An arginine stands on a strand of this target, a phage head-tail adaptor from Microbacteriaceae, with a second arginine on a loop close by. Around this charged patch lie the start of the chain and a loop bearing valine and threonines. The structures here, and every effect on binding, come from a model's predictions rather than from measurements.

The target: MSAIRRHNITRERPARVDDGRGNKKDDWSNPQIADYEGWAIDAGGTAEDLANREGTRVDYVIRGPVSADIRARDRITLRGEKYRVEGRPVVQPGVTDATTHQIVRLSAWEG

The starting design, an 82-residue helical minibinder: SEEEEELLKAIREIGIPVESEEEESLLKKAGYYALEDWQYDNGLNADNVEAFKKYIKSKEFRDNVRELFEQELEDYEERKAQ

Computed backbone of the complex, before any changes:
Amino acid sequence: MSAIRRHNITRERPARVDDGRGNKKDDWSNPQIADYEGWAIDAGGTAEDLANREGTRVDYVIRGPVSADIRARDRITLRGEKYRVEGRPVVQPGVTDATTHQIVRLSAWEG
Amino acid sequence: SEEEEELLKAIREIGIPVESEEEESLLKKAGYYALEDWQYDNGLNADNVEAFKKYIKSKEFRDNVRELFEQELEDYEERKAQ
Repeated sequence: MSAIRRHNITRERPARVDDGRGNKKDDWSNPQIADYEGWAIDAGGTAEDLANREGTRVDYVIRGPVSADIRARDRITLRGEKYRVEGRPVVQPGVTDATTHQIVRLSAWEG
Repeated sequence: SEEEEELLKAIREIGIPVESEEEESLLKKAGYYALEDWQYDNGLNADNVEAFKKYIKSKEFRDNVRELFEQELEDYEERKAQ
């Protein structure tokens, strides 16, 4: 049993804009940025609860405060590398309110 | 909650000296992280109150809190120096 060092993350969220043809696309030119502290890093892997044999490989699972506003498809910078949030974060109730946390699955950002 | 009060009492009973309200806040944070890590490592949650009570009185908990407090204090001092 060991204590797990906490890390900071940066969350970026793109604007949704028209592509000039009636469709929507992500606009990363001026994303909404927030910084959050308090994140523990766990190893990722292929998760069966993604329920897809063609599912995205998850590089890391991180856990941190539920007060952080993190949504699917956000871009996360963790230790200088960028990741995509896979799926919706899951809240895990703790024995106390202060140890209730959210679990966020990350995959490599490919653009 | 009763569990939160028990946790805070257990953290204080470790006897780690703190010199300021900032350090006290960092120590409390370390205690929360130690419990969160334990819950995660053991697949535990809000339903495991008896295990919780045992853990927060253990040497393992005290050791983990000390380690996390040192890390939080180190990070705090680095931010303050910038």

The binder's second helix lies across target Arg63 and Arg6. Its first helix meets the loop around target Val95, and its fourth runs past the target's N-terminus. Each mutant is built on the baseline, the best design so far, and compared with it.

## Mutant 1: Glu36→Gln + Gln39→Val

Both positions sit on helix 2. Binder Glu36 forms salt bridges with target Arg6 and Arg63 and rests against Thr99 and His101, while binder Gln39 hydrogen-bonds to target Thr99 and the Val95 backbone. The predicted effect on binding is a reduction. Gln36 trades the salt bridges for hydrogen bonds, and Val39 only grazes the target. Valine's side chain cannot hydrogen-bond, which may explain part of the loss.

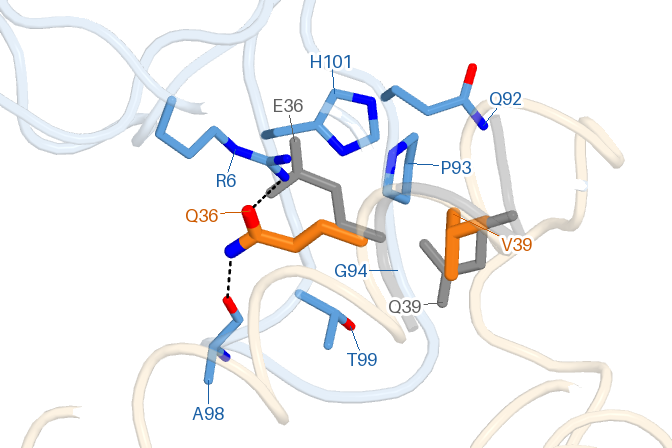
Glu36→Gln + Gln39→Val near target Arg6, Gly94 and Thr99, with old side chains gray, new ones orange and target residues blue. The close-ups each come from a single predicted structure, whose polar contacts are dashed; a bond that most other predictions lack is treated as absent in the text.

## Mutant 2: Glu36→Gly + Ala46→Pro

Binder Glu36 loses its arginine-facing side chain, and the binder's loop residue Ala46, which touches target Pro93, becomes proline. Per the model, binding moves downward. Pro46 extends its contact to target Gly94, but Gly36 hardly reaches anything. Glycine probably leaves a gap and loosens the helix.

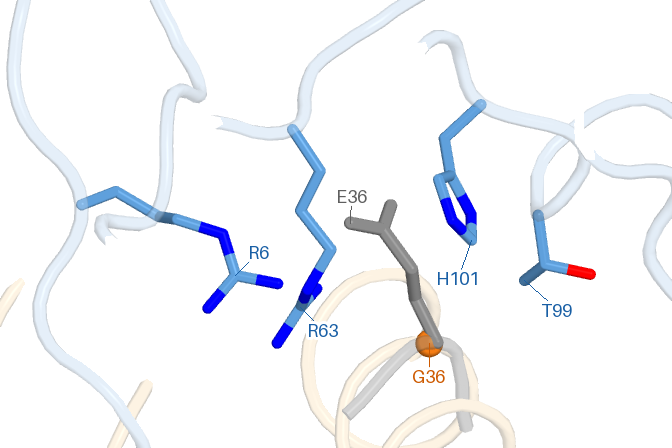
Glu36→Gly beside target Arg6, Arg63, Thr99 and His101.

## Mutant 3: Asp37→Pro + Tyr40→Phe

On helix 2, binder Asp37 pairs with target Arg6 and Arg63 and hydrogen-bonds to the Ile4 backbone. Binder Tyr40 lies against target Arg63 and hydrogen-bonds to Asp42. This mutant is predicted to bind far more weakly, and the model cannot place it reliably. It gives up a charge and a hydroxyl and puts proline in a helix, any of which could be responsible.

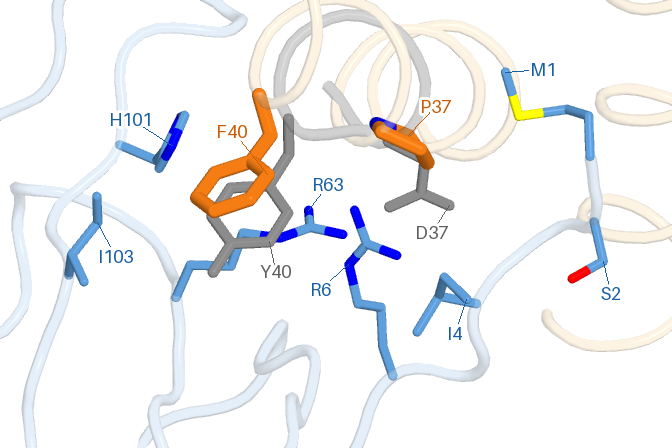
Asp37→Pro + Tyr40→Phe, overlaid on the earlier design's pose, near target Ile4, Arg6 and Arg63.

## Mutant 4: Leu35→Tyr + Asp37→Ser

Binder Leu35 leans on target Thr99, and binder Asp37 holds the arginine pair. The computed effect is a large reduction, again without a dependable binding position. Serine is short and neutral, so lost charge pairing is a plausible cause, though the bulkier Tyr35 may contribute.

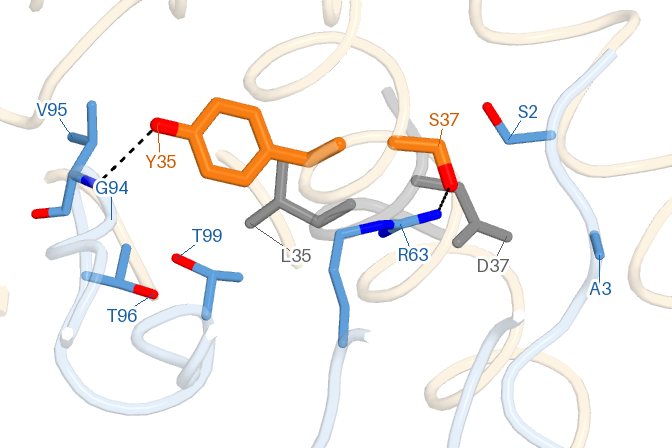
Leu35→Tyr + Asp37→Ser near target Ala3, Arg63 and Thr99.

## Mutant 5: Glu4→Gln + Glu72→Gln

Binder Glu4, on helix 1, hydrogen-bonds to target Thr96, while binder Glu72, on helix 4, just brushes target Arg6. Modelled binding moves neither up nor down, and the baseline stays. Gln4 keeps the hydrogen bond and Gln72 has no lasting contact, suggesting that neither charge matters much.

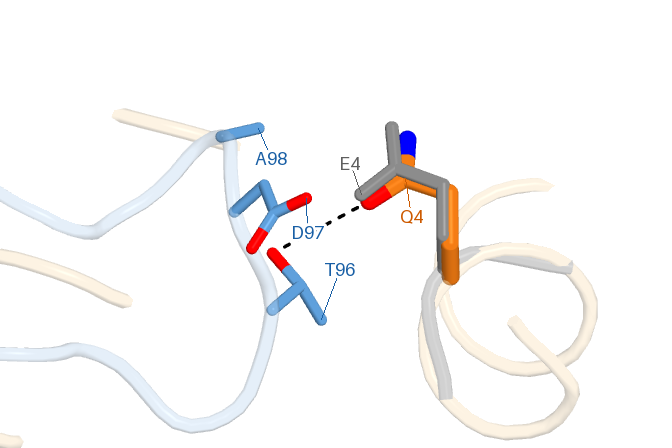
Glu4→Gln beside target Thr96, Asp97 and Ala98.

## Mutant 6: Glu36→Arg + Asp75→Asn

Both binder acids form salt bridges, Glu36 with target Arg6 and Arg63, and Asp75, on helix 4, with target Arg5. The mutant is expected to bind much more weakly. Arg36 reaches the target's Ala98 backbone, Asn75 loses steady contact, and binder Asp37 drops its backbone hydrogen bond. A positive charge so near the target's arginines is probably repelled.

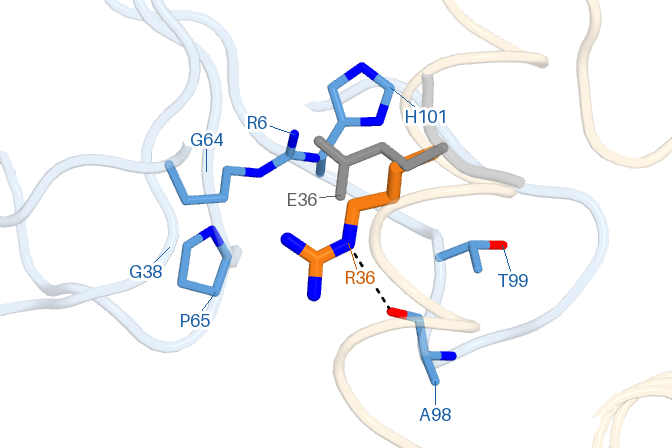
Glu36→Arg among target Arg6, Ala98, Thr99 and His101.

## Mutant 7: Asp37→Leu

Binder Asp37, the partner of target Ile4, Arg6 and Arg63, now changes alone. The predicted effect is a steep reduction, and no trustworthy complex emerges. Leucine is similarly branched but offers neither charge nor hydrogen bonding, so this spot appears to depend on the carboxylate.

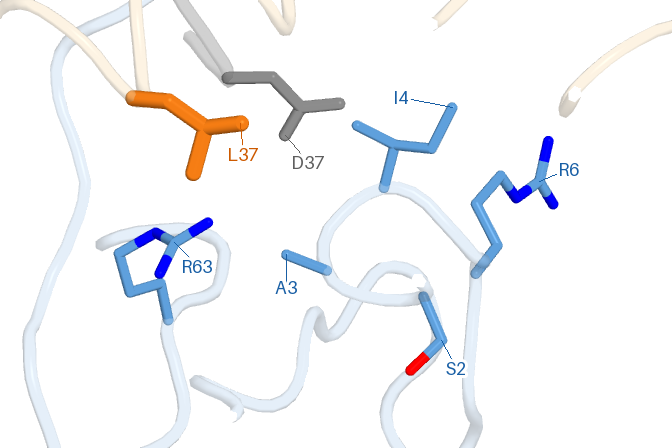
Asp37→Leu beside target Ile4, Arg6 and Arg63.

## Mutant 8: Glu4→Arg + Asp37→Tyr

These mutations replace binder Glu4, bonded to target Thr96, and binder Asp37 at the arginine pair. Per the model, binding moves sharply downward, and the binder's placement is uncertain. Losing Asp37 could be enough to explain this, so we learn little about the binder's Arg4.

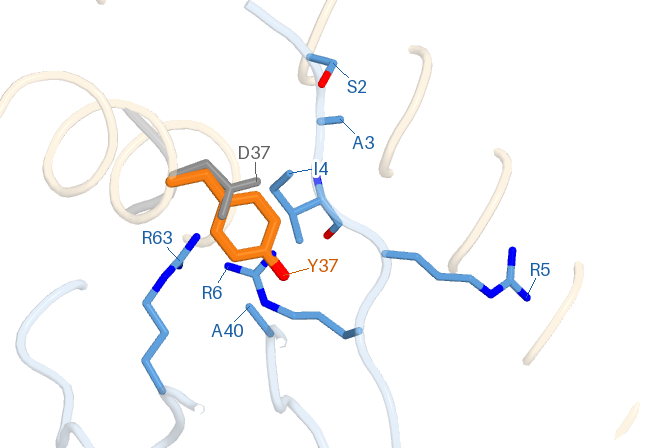
Asp37→Tyr, overlaid on the earlier design's pose, near target Ile4, Arg6 and Arg63.

## Mutant 9: Glu3→Phe + Asn48→Ile

Binder Glu3, on helix 1, rests against target Val95, which the binder's loop residue Asn48 touches lightly. This mutant is predicted to bind far more weakly. Both new side chains sit against the valine, seemingly a good hydrophobic match, so the contacts do not explain the drop.

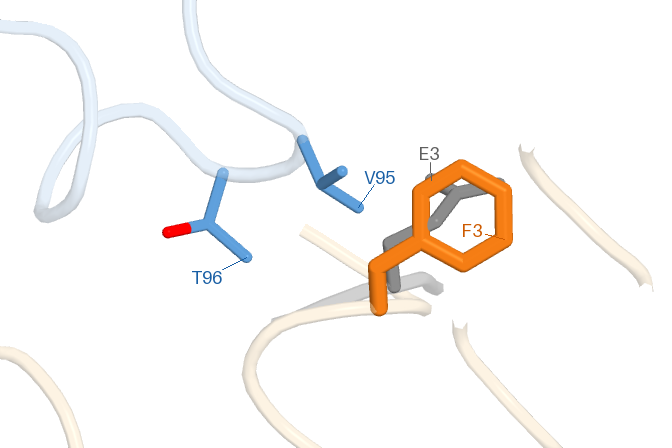
Glu3→Phe beside target Val95 and Thr96.

## Mutant 10: Glu3→Asp + Glu74→Arg

Binder Glu3 lies against target Val95, and binder Glu74, on helix 4, skims target Arg5. The modelled effect is a reduction. Asp3 only grazes the loop, Arg74 finds no steady partner, and binder Gln71 loses its contact with target Arg5. Shorter reach at one end and charge repulsion at the other could both contribute.

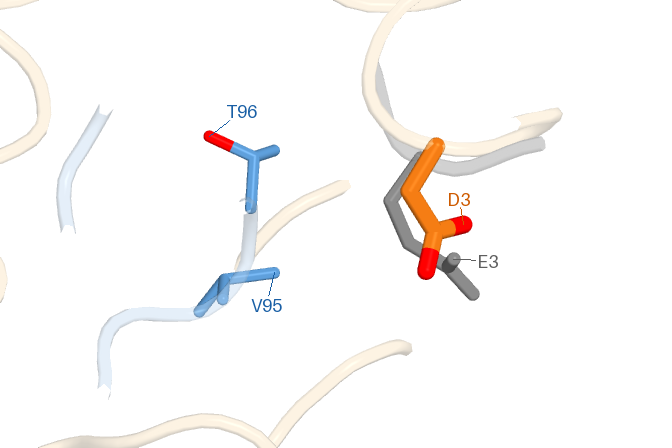
Glu3→Asp beside target Val95 and Thr96.

## Mutant 11: Leu7→Phe

Binder Leu7, on helix 1, makes glancing contact with target Thr96. Computed binding moves downward. Phe7 has no stable contact with the target. Perhaps the ring fits poorly among the binder's helices, but so small a change in contacts leaves the cause unclear.

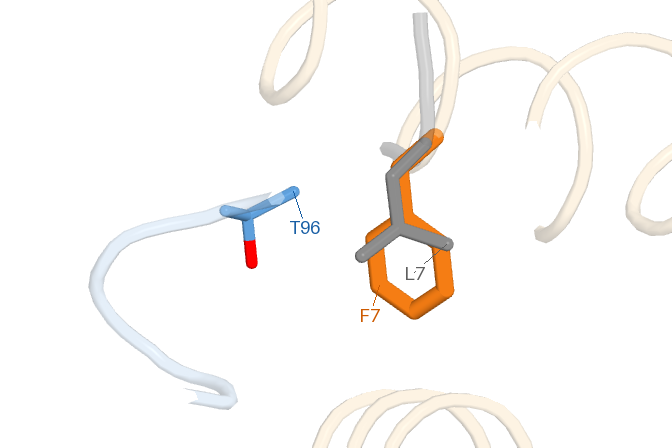
Leu7→Phe near target Thr96.

## Mutant 12: Glu3→His + Asp75→Trp

Binder Glu3 touches target Val95, and binder Asp75 pairs with target Arg5. The mutant is expected to bind more weakly. His3 keeps the valine contact, but Trp75 merely brushes target Asn8, and binder Gln71 slips off target Arg5. That points tentatively to helix 4.

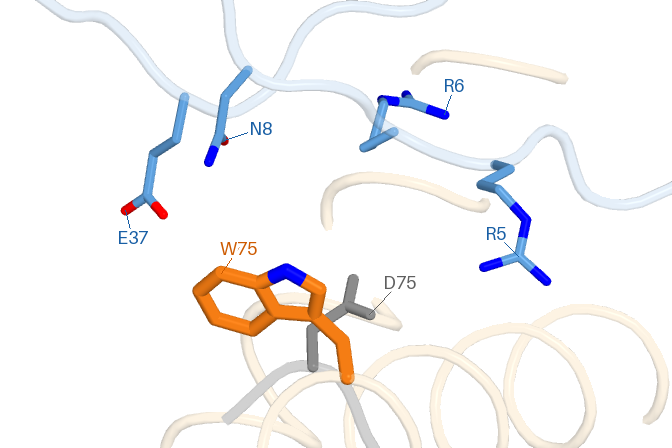
Asp75→Trp near target Arg5, Arg6, Asn8 and Glu37.

## Mutant 13: Glu3→Lys + Arg79→Lys

Binder Glu3 sits against target Val95, while binder Arg79, late in helix 4, only just reaches target Glu37. The predicted effect is an improvement, and both mutations enter the baseline. Lys3 keeps the valine contact and adds a hydrogen bond to its backbone, whereas Lys79 grazes target Asn8. Lysine's long chain and terminal amine seem well suited to the Val95 loop, although the two mutations cannot be credited separately.

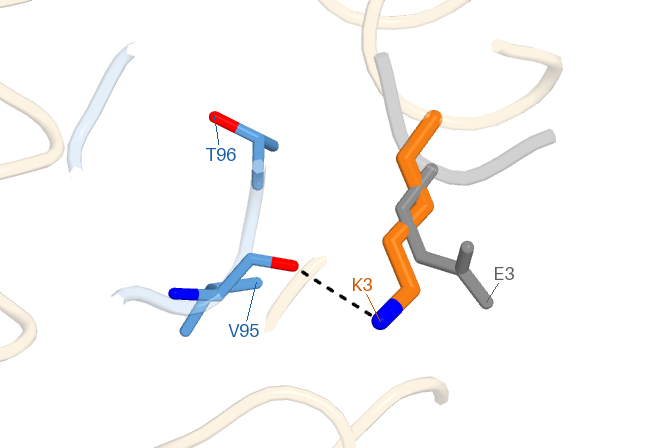
Glu3→Lys beside target Val95 and Thr96.

## Mutant 14: Asp75→Tyr

Binder Asp75, salt-bridged to target Arg5, changes by itself. Per the model, binding moves downward. Tyr75 hydrogen-bonds to the target's Arg6 backbone, apparently a poor exchange for the charge pair. The asparagine and tryptophan mutants fit that reading.

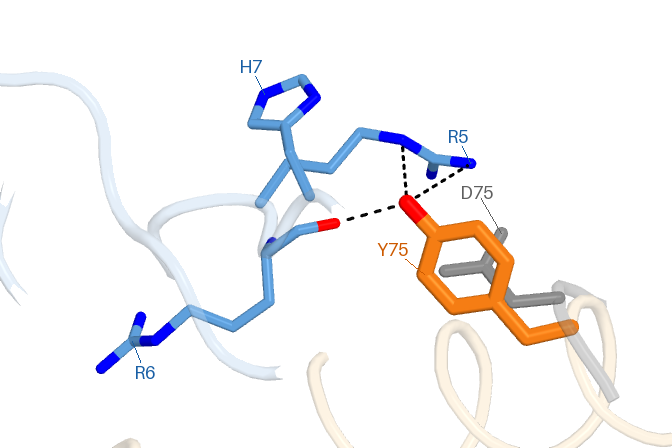
Asp75→Tyr beside target Arg5, Arg6 and His7.

## Mutant 15: Glu36→Ile

Binder Glu36 bridges target Arg6 and Arg63 and lies against Thr99 and His101. This mutant is predicted to bind more tightly, and it becomes the baseline.

Ile36 gives up the salt bridges but stays against target Thr99 and His101. Elsewhere, binder Glu4 and Leu7 engage target Thr96, and binder Trp38 meets target Met1. Binder Lys29 loses its salt bridge to target Glu37, and binder Tyr33 and Asp37 lose backbone hydrogen bonds.

With Asp37 still serving the arginines, a compact hydrophobic group probably suits position 36 better than a second acid. The earlier mutants here may have suffered less from losing the charge than from poor packing or their accompanying mutations.

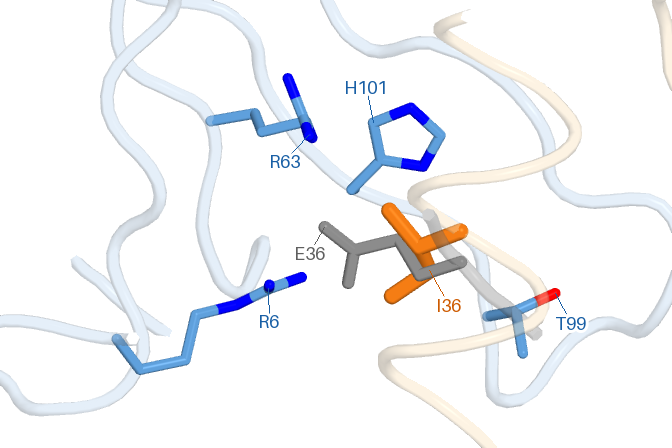
Glu36→Ile among target Arg6, Arg63, Thr99 and His101.

## Mutant 16: Asn42→Gln

Binder Asn42, on helix 2, has a faint contact with target Met1. The computed effect is neutral, so the baseline keeps asparagine. Gln42 makes no persistent contact, as might be expected at the rim of the interface.

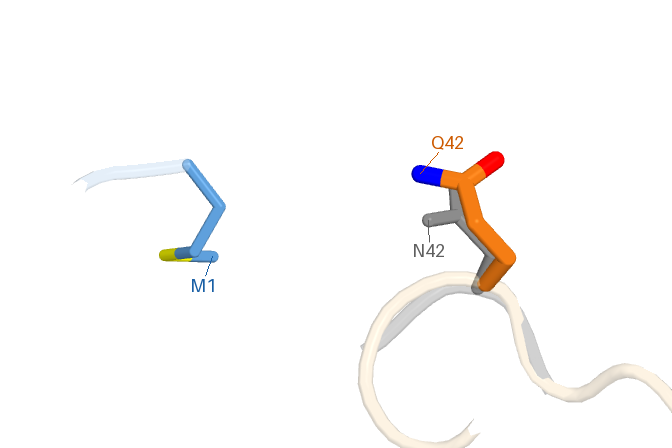
Asn42→Gln near target Met1.

## Mutant 17: Tyr33→Asp

Binder Tyr33, on helix 2, lies against target Arg6. Modelled binding moves sharply downward. Asp33 stays in contact and even adds a salt bridge to that arginine. The aromatic ring presumably provides a broad surface, or support within the binder, that a small acid cannot replace.

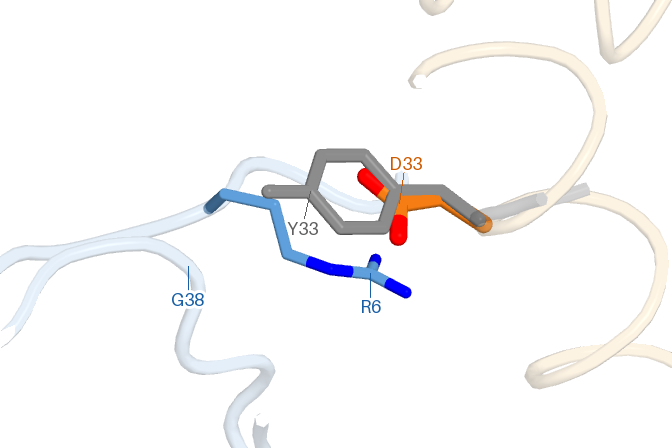
Tyr33→Asp beside target Arg6 and Gly38.

## Mutant 18: Ile36→Tyr

Binder Ile36 nestles against target Thr99 and His101. The mutant is predicted to bind far more weakly. Tyr36 keeps those contacts, reaches target Arg63 and hydrogen-bonds to Gln92, but binder Leu7 and Trp38 lose their hold on the target. The larger ring probably wedges the binder out of position.

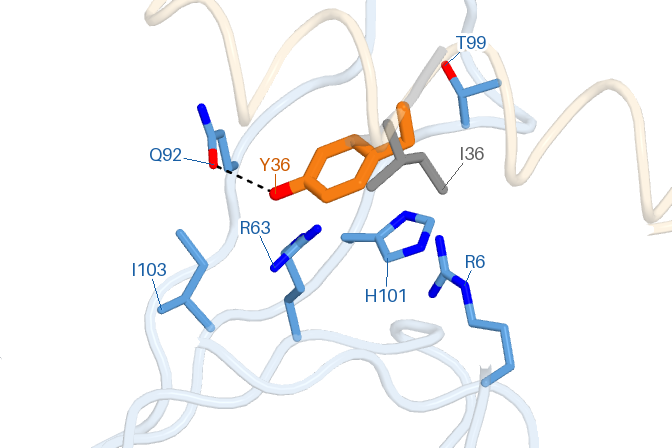
Ile36→Tyr among target Arg63, Gln92, Thr99 and His101.

## Mutant 19: Lys3→Glu + Leu68→Met

Binder Lys3, bonded to the target's Val95 backbone, reverts to glutamate, and binder Leu68, on helix 4 against target Ala3, becomes methionine. The predicted effect is a large reduction. Met68 keeps its contact, while Glu3 still touches the valine but loses the hydrogen bond. Binder Lys29 regains its salt bridge, but Leu7 and Trp38 come away from the target, and Gln39 loses a hydrogen bond to the target's Pro93 backbone. This supports a role for Lys3, though Met68 may share the blame.

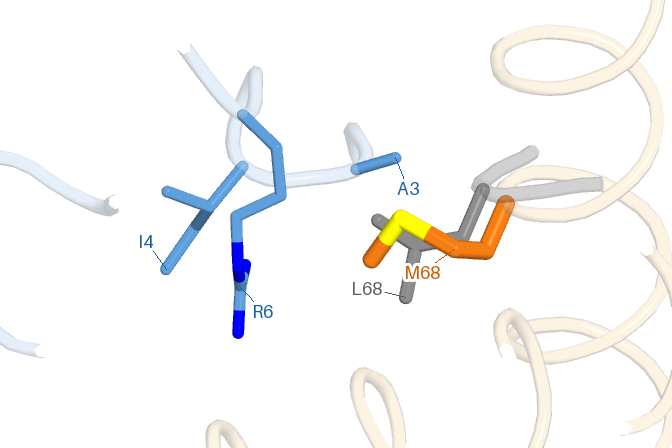
Leu68→Met beside target Ala3, Ile4 and Arg6.

## What the target wants

The best design is mutant 15, carrying Glu3→Lys + Glu36→Ile + Arg79→Lys: SEKEEELLKAIREIGIPVESEEEESLLKKAGYYALIDWQYDNGLNADNVEAFKKYIKSKEFRDNVRELFEQELEDYEEKKAQ

It is predicted to bind far better than the starting design, with a confidently modelled interface.

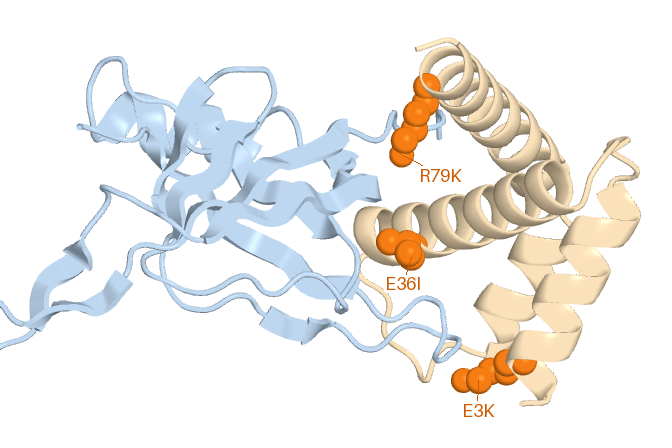
The final complex, with the target pale blue, the binder pale orange and side chains that differ from the start as orange spheres.

The predictions favor a center built on helix 2, with binder Asp37 paired to target Arg6 and Arg63, a compact hydrophobe such as Ile36 against target Thr99 and His101, and the Tyr33 ring against target Arg6. Binder Gln39 and Tyr40 add hydrogen bonds, though neither was changed alone.

Toward the target's Val95 loop, the model favors binder Lys3, a hydrogen-bonding residue at position 4, and leucine over phenylalanine at 7. On helix 4 it prefers Asp75, although the final model shows no steady salt bridge there and instead pairs binder Lys79 with target Glu37.

The predictions argue against replacing Asp37 with an uncharged residue, putting a bulky ring or probably a positive charge at 36, and trading Tyr33 for a small acid. They also warn against choosing a side chain for its added contacts alone, since a new salt bridge or hydrogen bond can come with a worse overall fit.